The target was a bacterial heme-binding protein.

Target sequence: MKRVLNVGTALFLATTVLAGTQAGAQLADKKVLTLAAAKKMAAAAEAEATKNNWRVVIAIVDDGGHLLYLQRTDETQIGSIDIAIGKATTSVALKRPSKAVEDIIAGGRNAFLGVKGMTPLQGGLPIMVDNKLVGAIGVSGVTSQQDEQIAKVGLEALVK

Starting nanobody, numbered sequentially along the chain: QVQLQESGGGLVQAGGSLRLSCAASAALPRIFVMGWYRQAPGKERAAAAAAFFNGETIAADSVKGRFTISRDNAKNTVYLQMNSLKPEDTAVYYCAAKLSSRSMDAYWGQGTQVTVSS

A model of the two together, with the target as the first chain:
Amino acid sequence: MKRVLNVGTALFLATTVLAGTQAGAQLADKKVLTLAAAKKMAAAAEAEATKNNWRVVIAIVDDGGHLLYLQRTDETQIGSIDIAIGKATTSVALKRPSKAVEDIIAGGRNAFLGVKGMTPLQGGLPIMVDNKLVGAIGVSGVTSQQDEQIAKVGLEALVK
Amino acid sequence: QVQLQESGGGLVQAGGSLRLSCAASAALPRIFVMGWYRQAPGKERAAAAAAFFNGETIAADSVKGRFTISRDNAKNTVYLQMNSLKPEDTAVYYCAAKLSSRSMDAYWGQGTQVTVSS
């Protein structure tokens, strides 16, 4: 009679294992960038810009390219708003720095100035956690290299 | 709805200079990017340079140091100063513009011929 009780116990254990595997197989867990994380990165990026007396727009988007956080330092040209957002969304779309598109265009490829929804300017960086994209940060207002410097300091406040 | 008018093309000797202008006819206050493409005979149209509304610019490596793009936002006009021209710069130069960062469409001028004789 010990085997009949063990069969019942084994069936419960097998059911538990099957339920766990089914839940994980069709849907994946992912980390989602929070507003709190975006504010932390934006504060670090702002501190870097302020230290250098640079006026910029800082934009942070989620892994779908949707805006989570936007700030513009006083007197920053308003044209930098859309460019900062575009650098961030480009970085999400490619999972690479937005500089990658700028380099392709600088190399003479013509498709990317007209590419759907892309901003071909350095200053956007992907936010990668455990080798997975969770969003991007984009900066505009000074030189493209200085914009990326600010974005990198902001990114490093969350991801070392 | 947006019309782009190029001017300033023509014939020039190698080593010479030209200045292209492109004015947008629309009364829109902020055109996201304006720039220049060129198409040499038998070649595909390629980007030469562009200026974004905030003053950021991009240029192809083949023209860096020789071509300078500038932009007058009040006039919705972009300028291409072309110096040290080479026969290889011979092309039809097209002005192009995008109205916003999210736009799918670019607007194009009719083109202006630049011919650089050796």

All structures and effects of sequence changes were inferred by computation, not measured.

## Step 1: M104D and D105T

In the binder's CDR3, M104 rested against target K116, while D105 made no consistent contact. There was reason to expect that M104D with D105T would make binding neither stronger nor weaker. D104 only grazed K116, and T105 stayed clear. New contacts from binder A96 and A106 to target F112 and L113 may have compensated. The starting design remained the current lead.

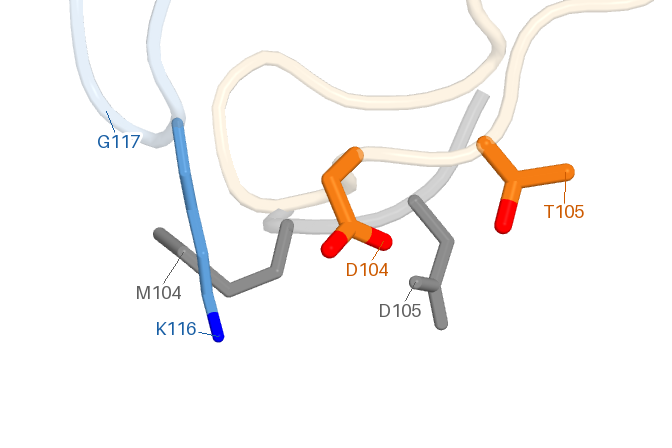
M104D and D105T near target K116 and G117, with old side chains gray, new ones orange and target residues blue. Here and below, any dashes link polar atoms that lie close in one sampled model; the discussion ignores those that don't recur across predictions.

## Step 2: P29F and I58V

Binder P29, in CDR1, had no regular target contact; I58, in CDR2, touched target E102 and I105. With P29F and I58V, the target was predicted to find the binder a much looser partner, and both were dropped. The complex could not be modelled reliably. Shortening a hydrophobic contact or losing proline's loop constraint could have been responsible.

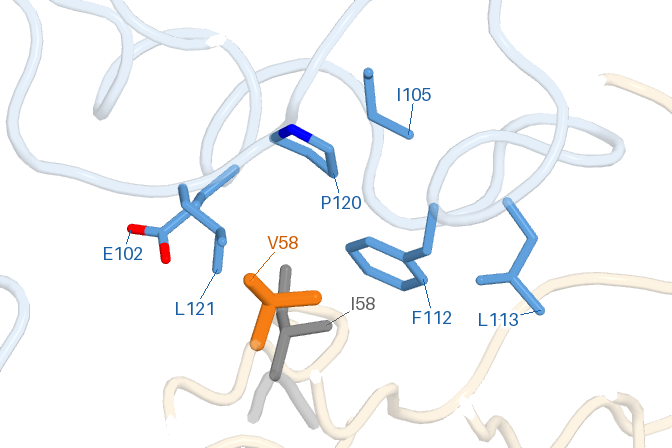
I58V near target E102, I105, L113 and L121.

## Step 3: F32L

CDR1 residue F32 lay against target I83 and T119. The F32L change was predicted to be neutral for binding and was not kept. L32 retained these contacts and reached P120, but the binder shifted: its F53 gained target Q77 and I83, while its N54 lost G79, I83 and a hydrogen bond to S140. Gains and losses apparently balanced.

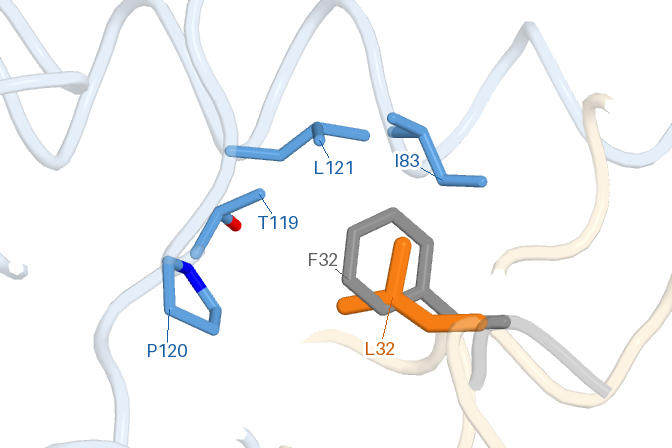
F32L near target I83, T119, P120 and L121, with the old binder laid onto the new pose.

## Step 4: F32G and S101G

Binder F32 contacted target I83 and T119, and S101, in CDR3, brushed D82 and G117. F32G with S101G was expected to weaken binding, and the current lead stood. No dependable pose emerged. Glycine removes side-chain contacts and loosens loops, which may have mattered at either position.

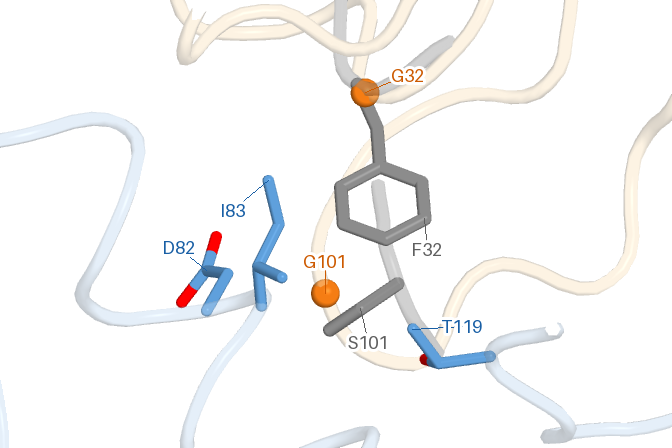
S101G and F32G near target D82, I83 and T119, with the variant laid onto the earlier pose.

## Step 5: L28I and S101L

CDR1 residue L28 made no lasting contact, and S101 only skimmed target D82 and G117. L28I with S101L was predicted to give the target a tighter partner, and this became the current lead. I28 stayed clear, whereas L101 settled against D82, I85, G86 and G117. Leucine probably filled space left open by the target's glycines, although it was not tested alone.

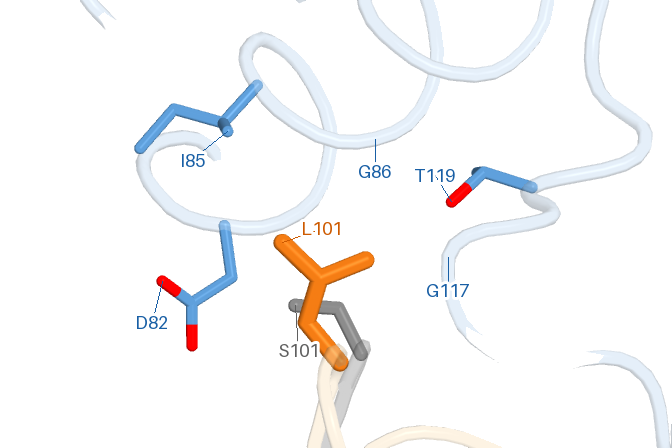
S101L near target D82, I85, G86, G117 and T119.

## Step 6: F52T

In the current lead, CDR2 residue F52 covered target I83, P120 and L121. The F52T change was predicted to hurt binding severely and was discarded. The binder's placement became uncertain, suggesting that a small, polar side chain could not replace the ring on this hydrophobic patch.

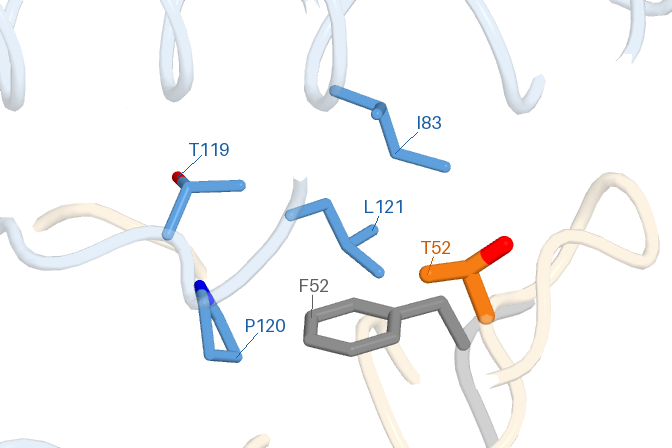
F52T near target I83, T119, P120 and L121.

## Step 7: R30V and L101I

CDR1 residue R30 leaned on target I78, and L101 touched D82, I85, G86 and G117. There was reason to expect weaker binding from R30V with L101I, so neither was kept. V30 hardly reached I78, and I101 retained only D82 and G86. Both replacements branch close to the backbone and may have lacked the necessary reach.

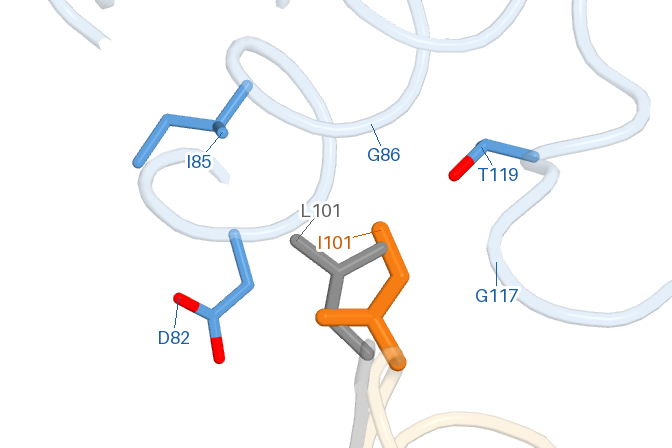
L101I near target D82, I85, G86, G117 and T119.

## Step 8: A59V and L101P

CDR2 residue A59 grazed target A106, while L101 occupied the D82, I85, G86 and G117 patch. With A59V and L101P, the binder was predicted to be a looser partner, and the current lead stood. V59 still only grazed A106, P101 kept just D82, and binder F32 lost D82. These losses probably outweighed new contacts from binder I58 and K98.

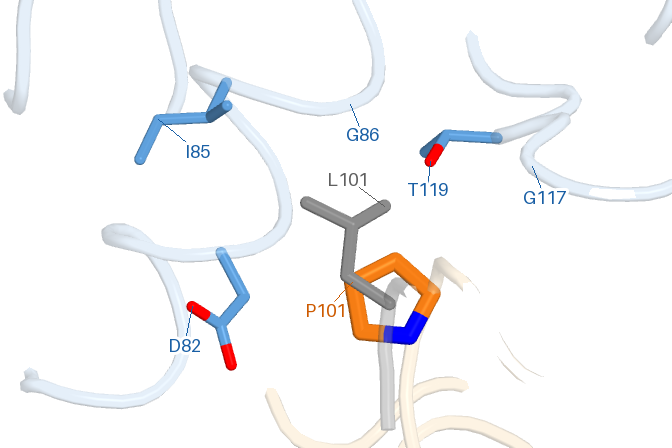
L101P near target D82, I85, G86, G117 and T119.

## Step 9: F52S and R102V

Binder F52 sat on target I83, P120 and L121, and R102, in CDR3, lightly touched K116. The F52S and R102V changes were predicted to hurt binding greatly and were rejected. No reliable arrangement was found. Given step 6, loss of F52 was the likelier cause, though R102V may have contributed.

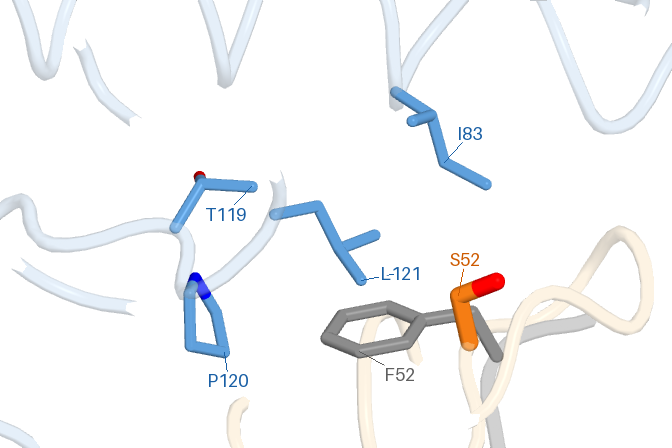
F52S near target I83, T119, P120 and L121.

## Step 10: F32T

Binder F32 touched target D82, I83 and T119 in the current lead. F32T was expected to make binding weaker and was not adopted. T32 made no consistent contact, binder R30 lost target I78, and L101 exchanged D82 and I85 for T119. Threonine was probably too small and polar to maintain the local packing.

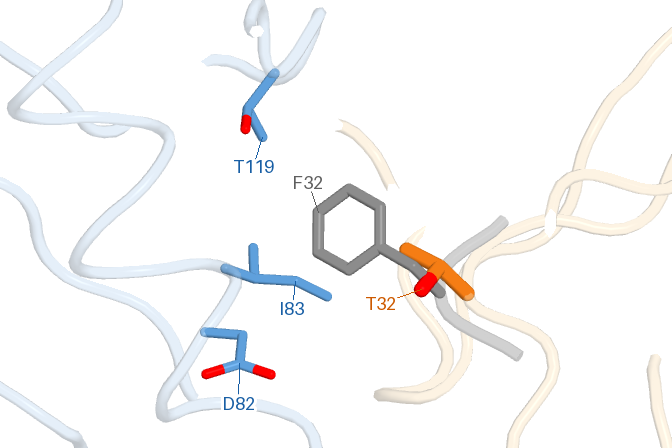
F32T near target D82, I83 and T119.

## Step 11: F32I and N54S

Binder F32 contacted target D82, I83 and T119. N54, in CDR2, touched G79 and I83, hydrogen-bonded to S140 and made a backbone hydrogen bond with Q77. With F32I and N54S, the target was predicted to find an essentially unchanged partner, and the current lead stood. I32 held only I83; S54 kept the Q77 bond and touched S80 and I83. Binder R30 and L101 lost contacts much as in step 10, so keeping a hydrophobic group against I83 may have made the difference.

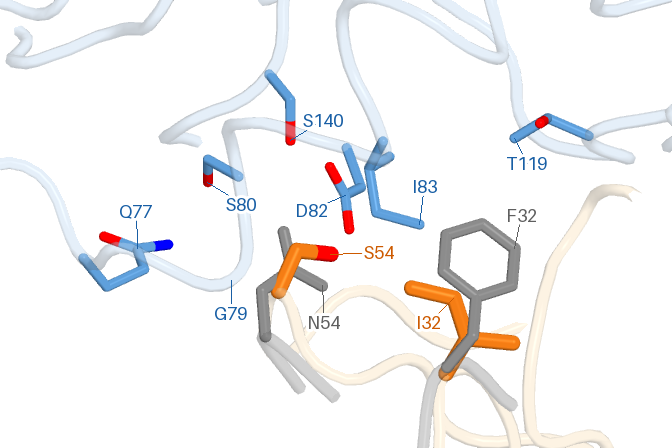
N54S and F32I near target Q77, S80, D82, I83 and S140.

## Step 12: E56L

CDR2 residue E56 formed a salt bridge with target K87, hydrogen-bonded to S140 and S144, and touched L121, but lay near the like-charged D147. The E56L change was predicted to hurt binding and was dropped. L56 kept only L121. The lost polar interactions apparently mattered more than any relief from repulsion.

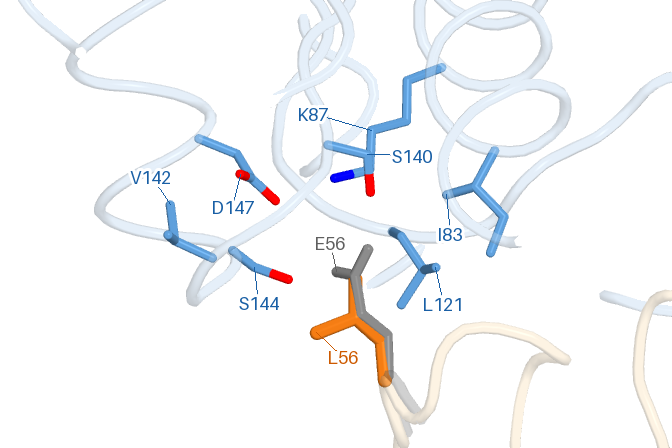
E56L near target K87, L121, S140, S144 and D147.

## Step 13: F52L and L101R

Binder F52 covered target I83, P120 and L121, and L101 lay against D82, I85, G86 and G117. There was reason to expect far weaker binding from F52L with L101R, and neither was retained. The modelled pose was unreliable. Leucine may have been too small at 52, or arginine too long and charged at 101; the effects could not be separated.

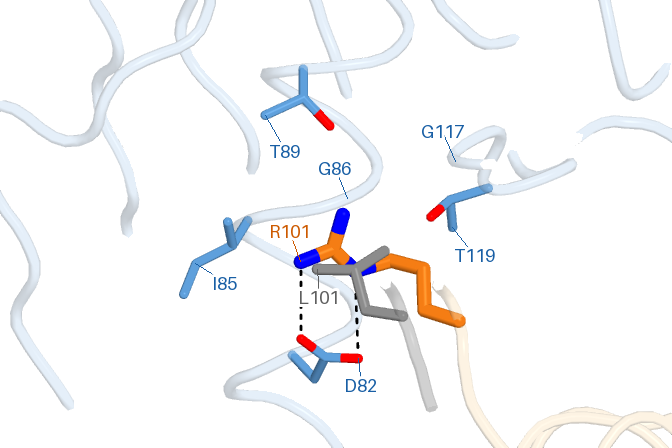
L101R near target D82, I85, G86, T89 and G117.

## Step 14: T57G and L101P

CDR2 residue T57 brushed target L121, while L101 contacted D82, I85, G86 and G117. T57G with L101P was predicted to make the binder a looser partner, leaving the current lead in place. G57 still brushed L121, but P101 merely skimmed G117. Together with step 8, this suggested that proline could not fill leucine's site.

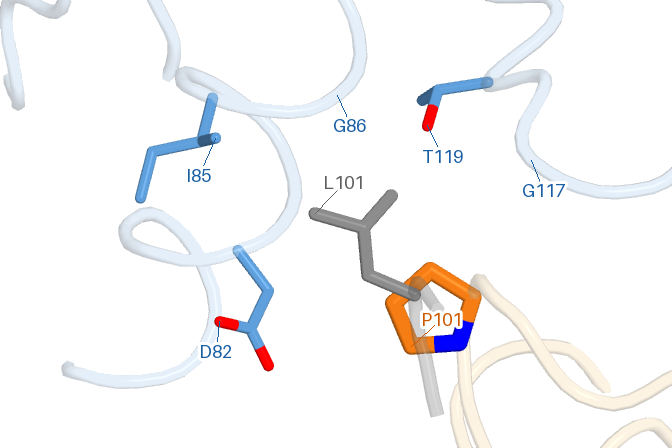
L101P near target D82, I85, G86, G117 and T119.

## Step 15: F53L

CDR2 residue F53 rested on target G79. The F53L change was predicted to help binding and joined the current lead. L53 also rested on G79, and binder E56 lost its hydrogen bond to S140. The contacts did not explain the gain.

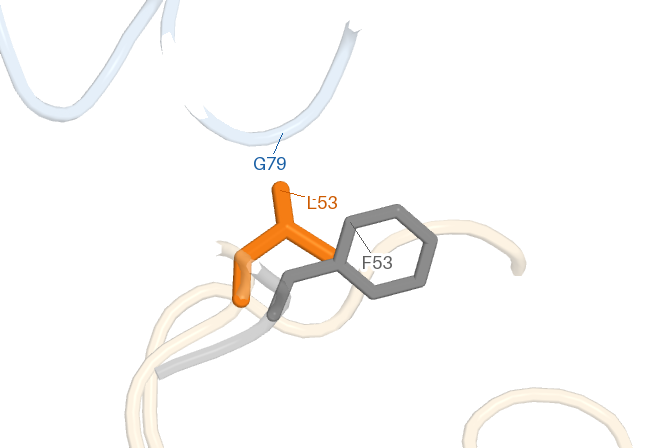
F53L beside target G79.

## Step 16: E56H

Binder E56 paired with target K87, hydrogen-bonded to S144 and touched L121, close to D147. E56H was expected to weaken binding and was not kept. H56 contacted L121, T143 and S144 and hydrogen-bonded to S144 and the V142 backbone, but the salt bridge was gone. As in step 12, the negative charge facing K87 appeared important.

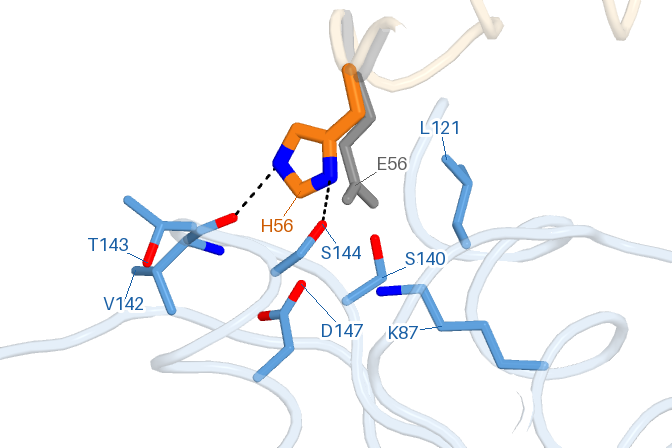
E56H near target K87, L121, V142, T143 and S144.

## Step 17: I58F and R102Y

Binder I58 touched target E102 and I105, and R102 only just reached K116. With I58F and R102Y, the target was predicted to find a much tighter partner, and this became the current lead. F58 extended to A106, and Y102 lay against K116. Binder R45, N54 and E56 gained hydrogen bonds to target N110, S80 and S140, respectively, while F32 lost T119 and F52 lost P120. Broader aromatic packing and removal of a positive charge near K116 were plausible causes, but neither replacement was isolated.

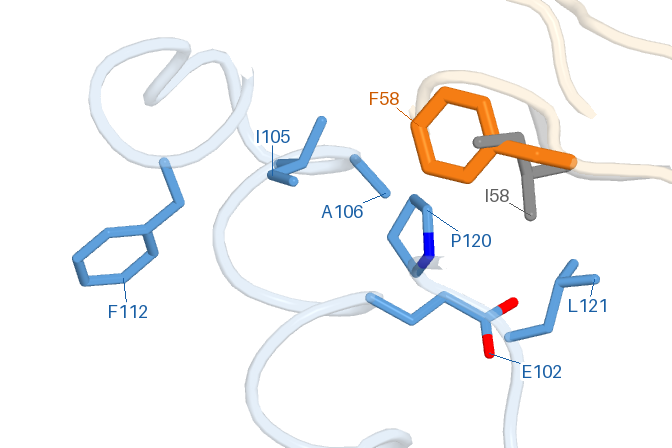
I58F near target E102, I105, A106, F112 and L121.

## The resulting design

The best design carried L28I, F53L, I58F, S101L and R102Y. Its interface was modelled with confidence, and it was predicted to bind far better than the starting nanobody.

Final sequence: QVQLQESGGGLVQAGGSLRLSCAASAAIPRIFVMGWYRQAPGKERAAAAAAFLNGETFAADSVKGRFTISRDNAKNTVYLQMNSLKPEDTAVYYCAAKLSLYSMDAYWGQGTQVTVSS

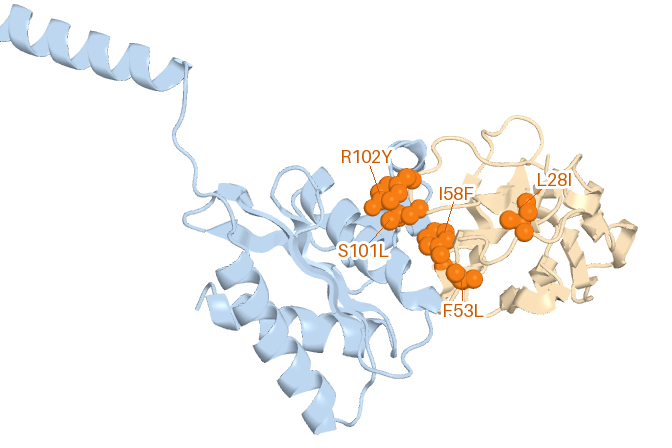
The final complex, with the target pale blue, the binder pale orange and side chains that differ from the start as orange spheres.

## What the predictions favored

The predictions favored a hydrophobic core around target I83 and L121, with phenylalanine at binder position 52 and a sizeable nonpolar residue at 32, where leucine was tolerated, as was isoleucine alongside N54S. Beside this core, they favored glutamate at 56, facing target K87, S140 and S144, and leucine over phenylalanine at 53, against G79.

They also favored leucine at binder 101, against target D82, I85, G86 and G117, and the aromatic pair F58 and Y102, against the E102–A106 stretch and K116, although this evidence came from paired replacements. Binder N54 supplied hydrogen bonds but appeared replaceable by serine. Framework residues Y37, R45 and D61 contacted target L113, N110 and A106, respectively, and were never varied.

The predictions argued against small or polar residues at binder 52 and 32, against removing the charge at 56 and, less directly, against replacing L101 with isoleucine, proline or arginine.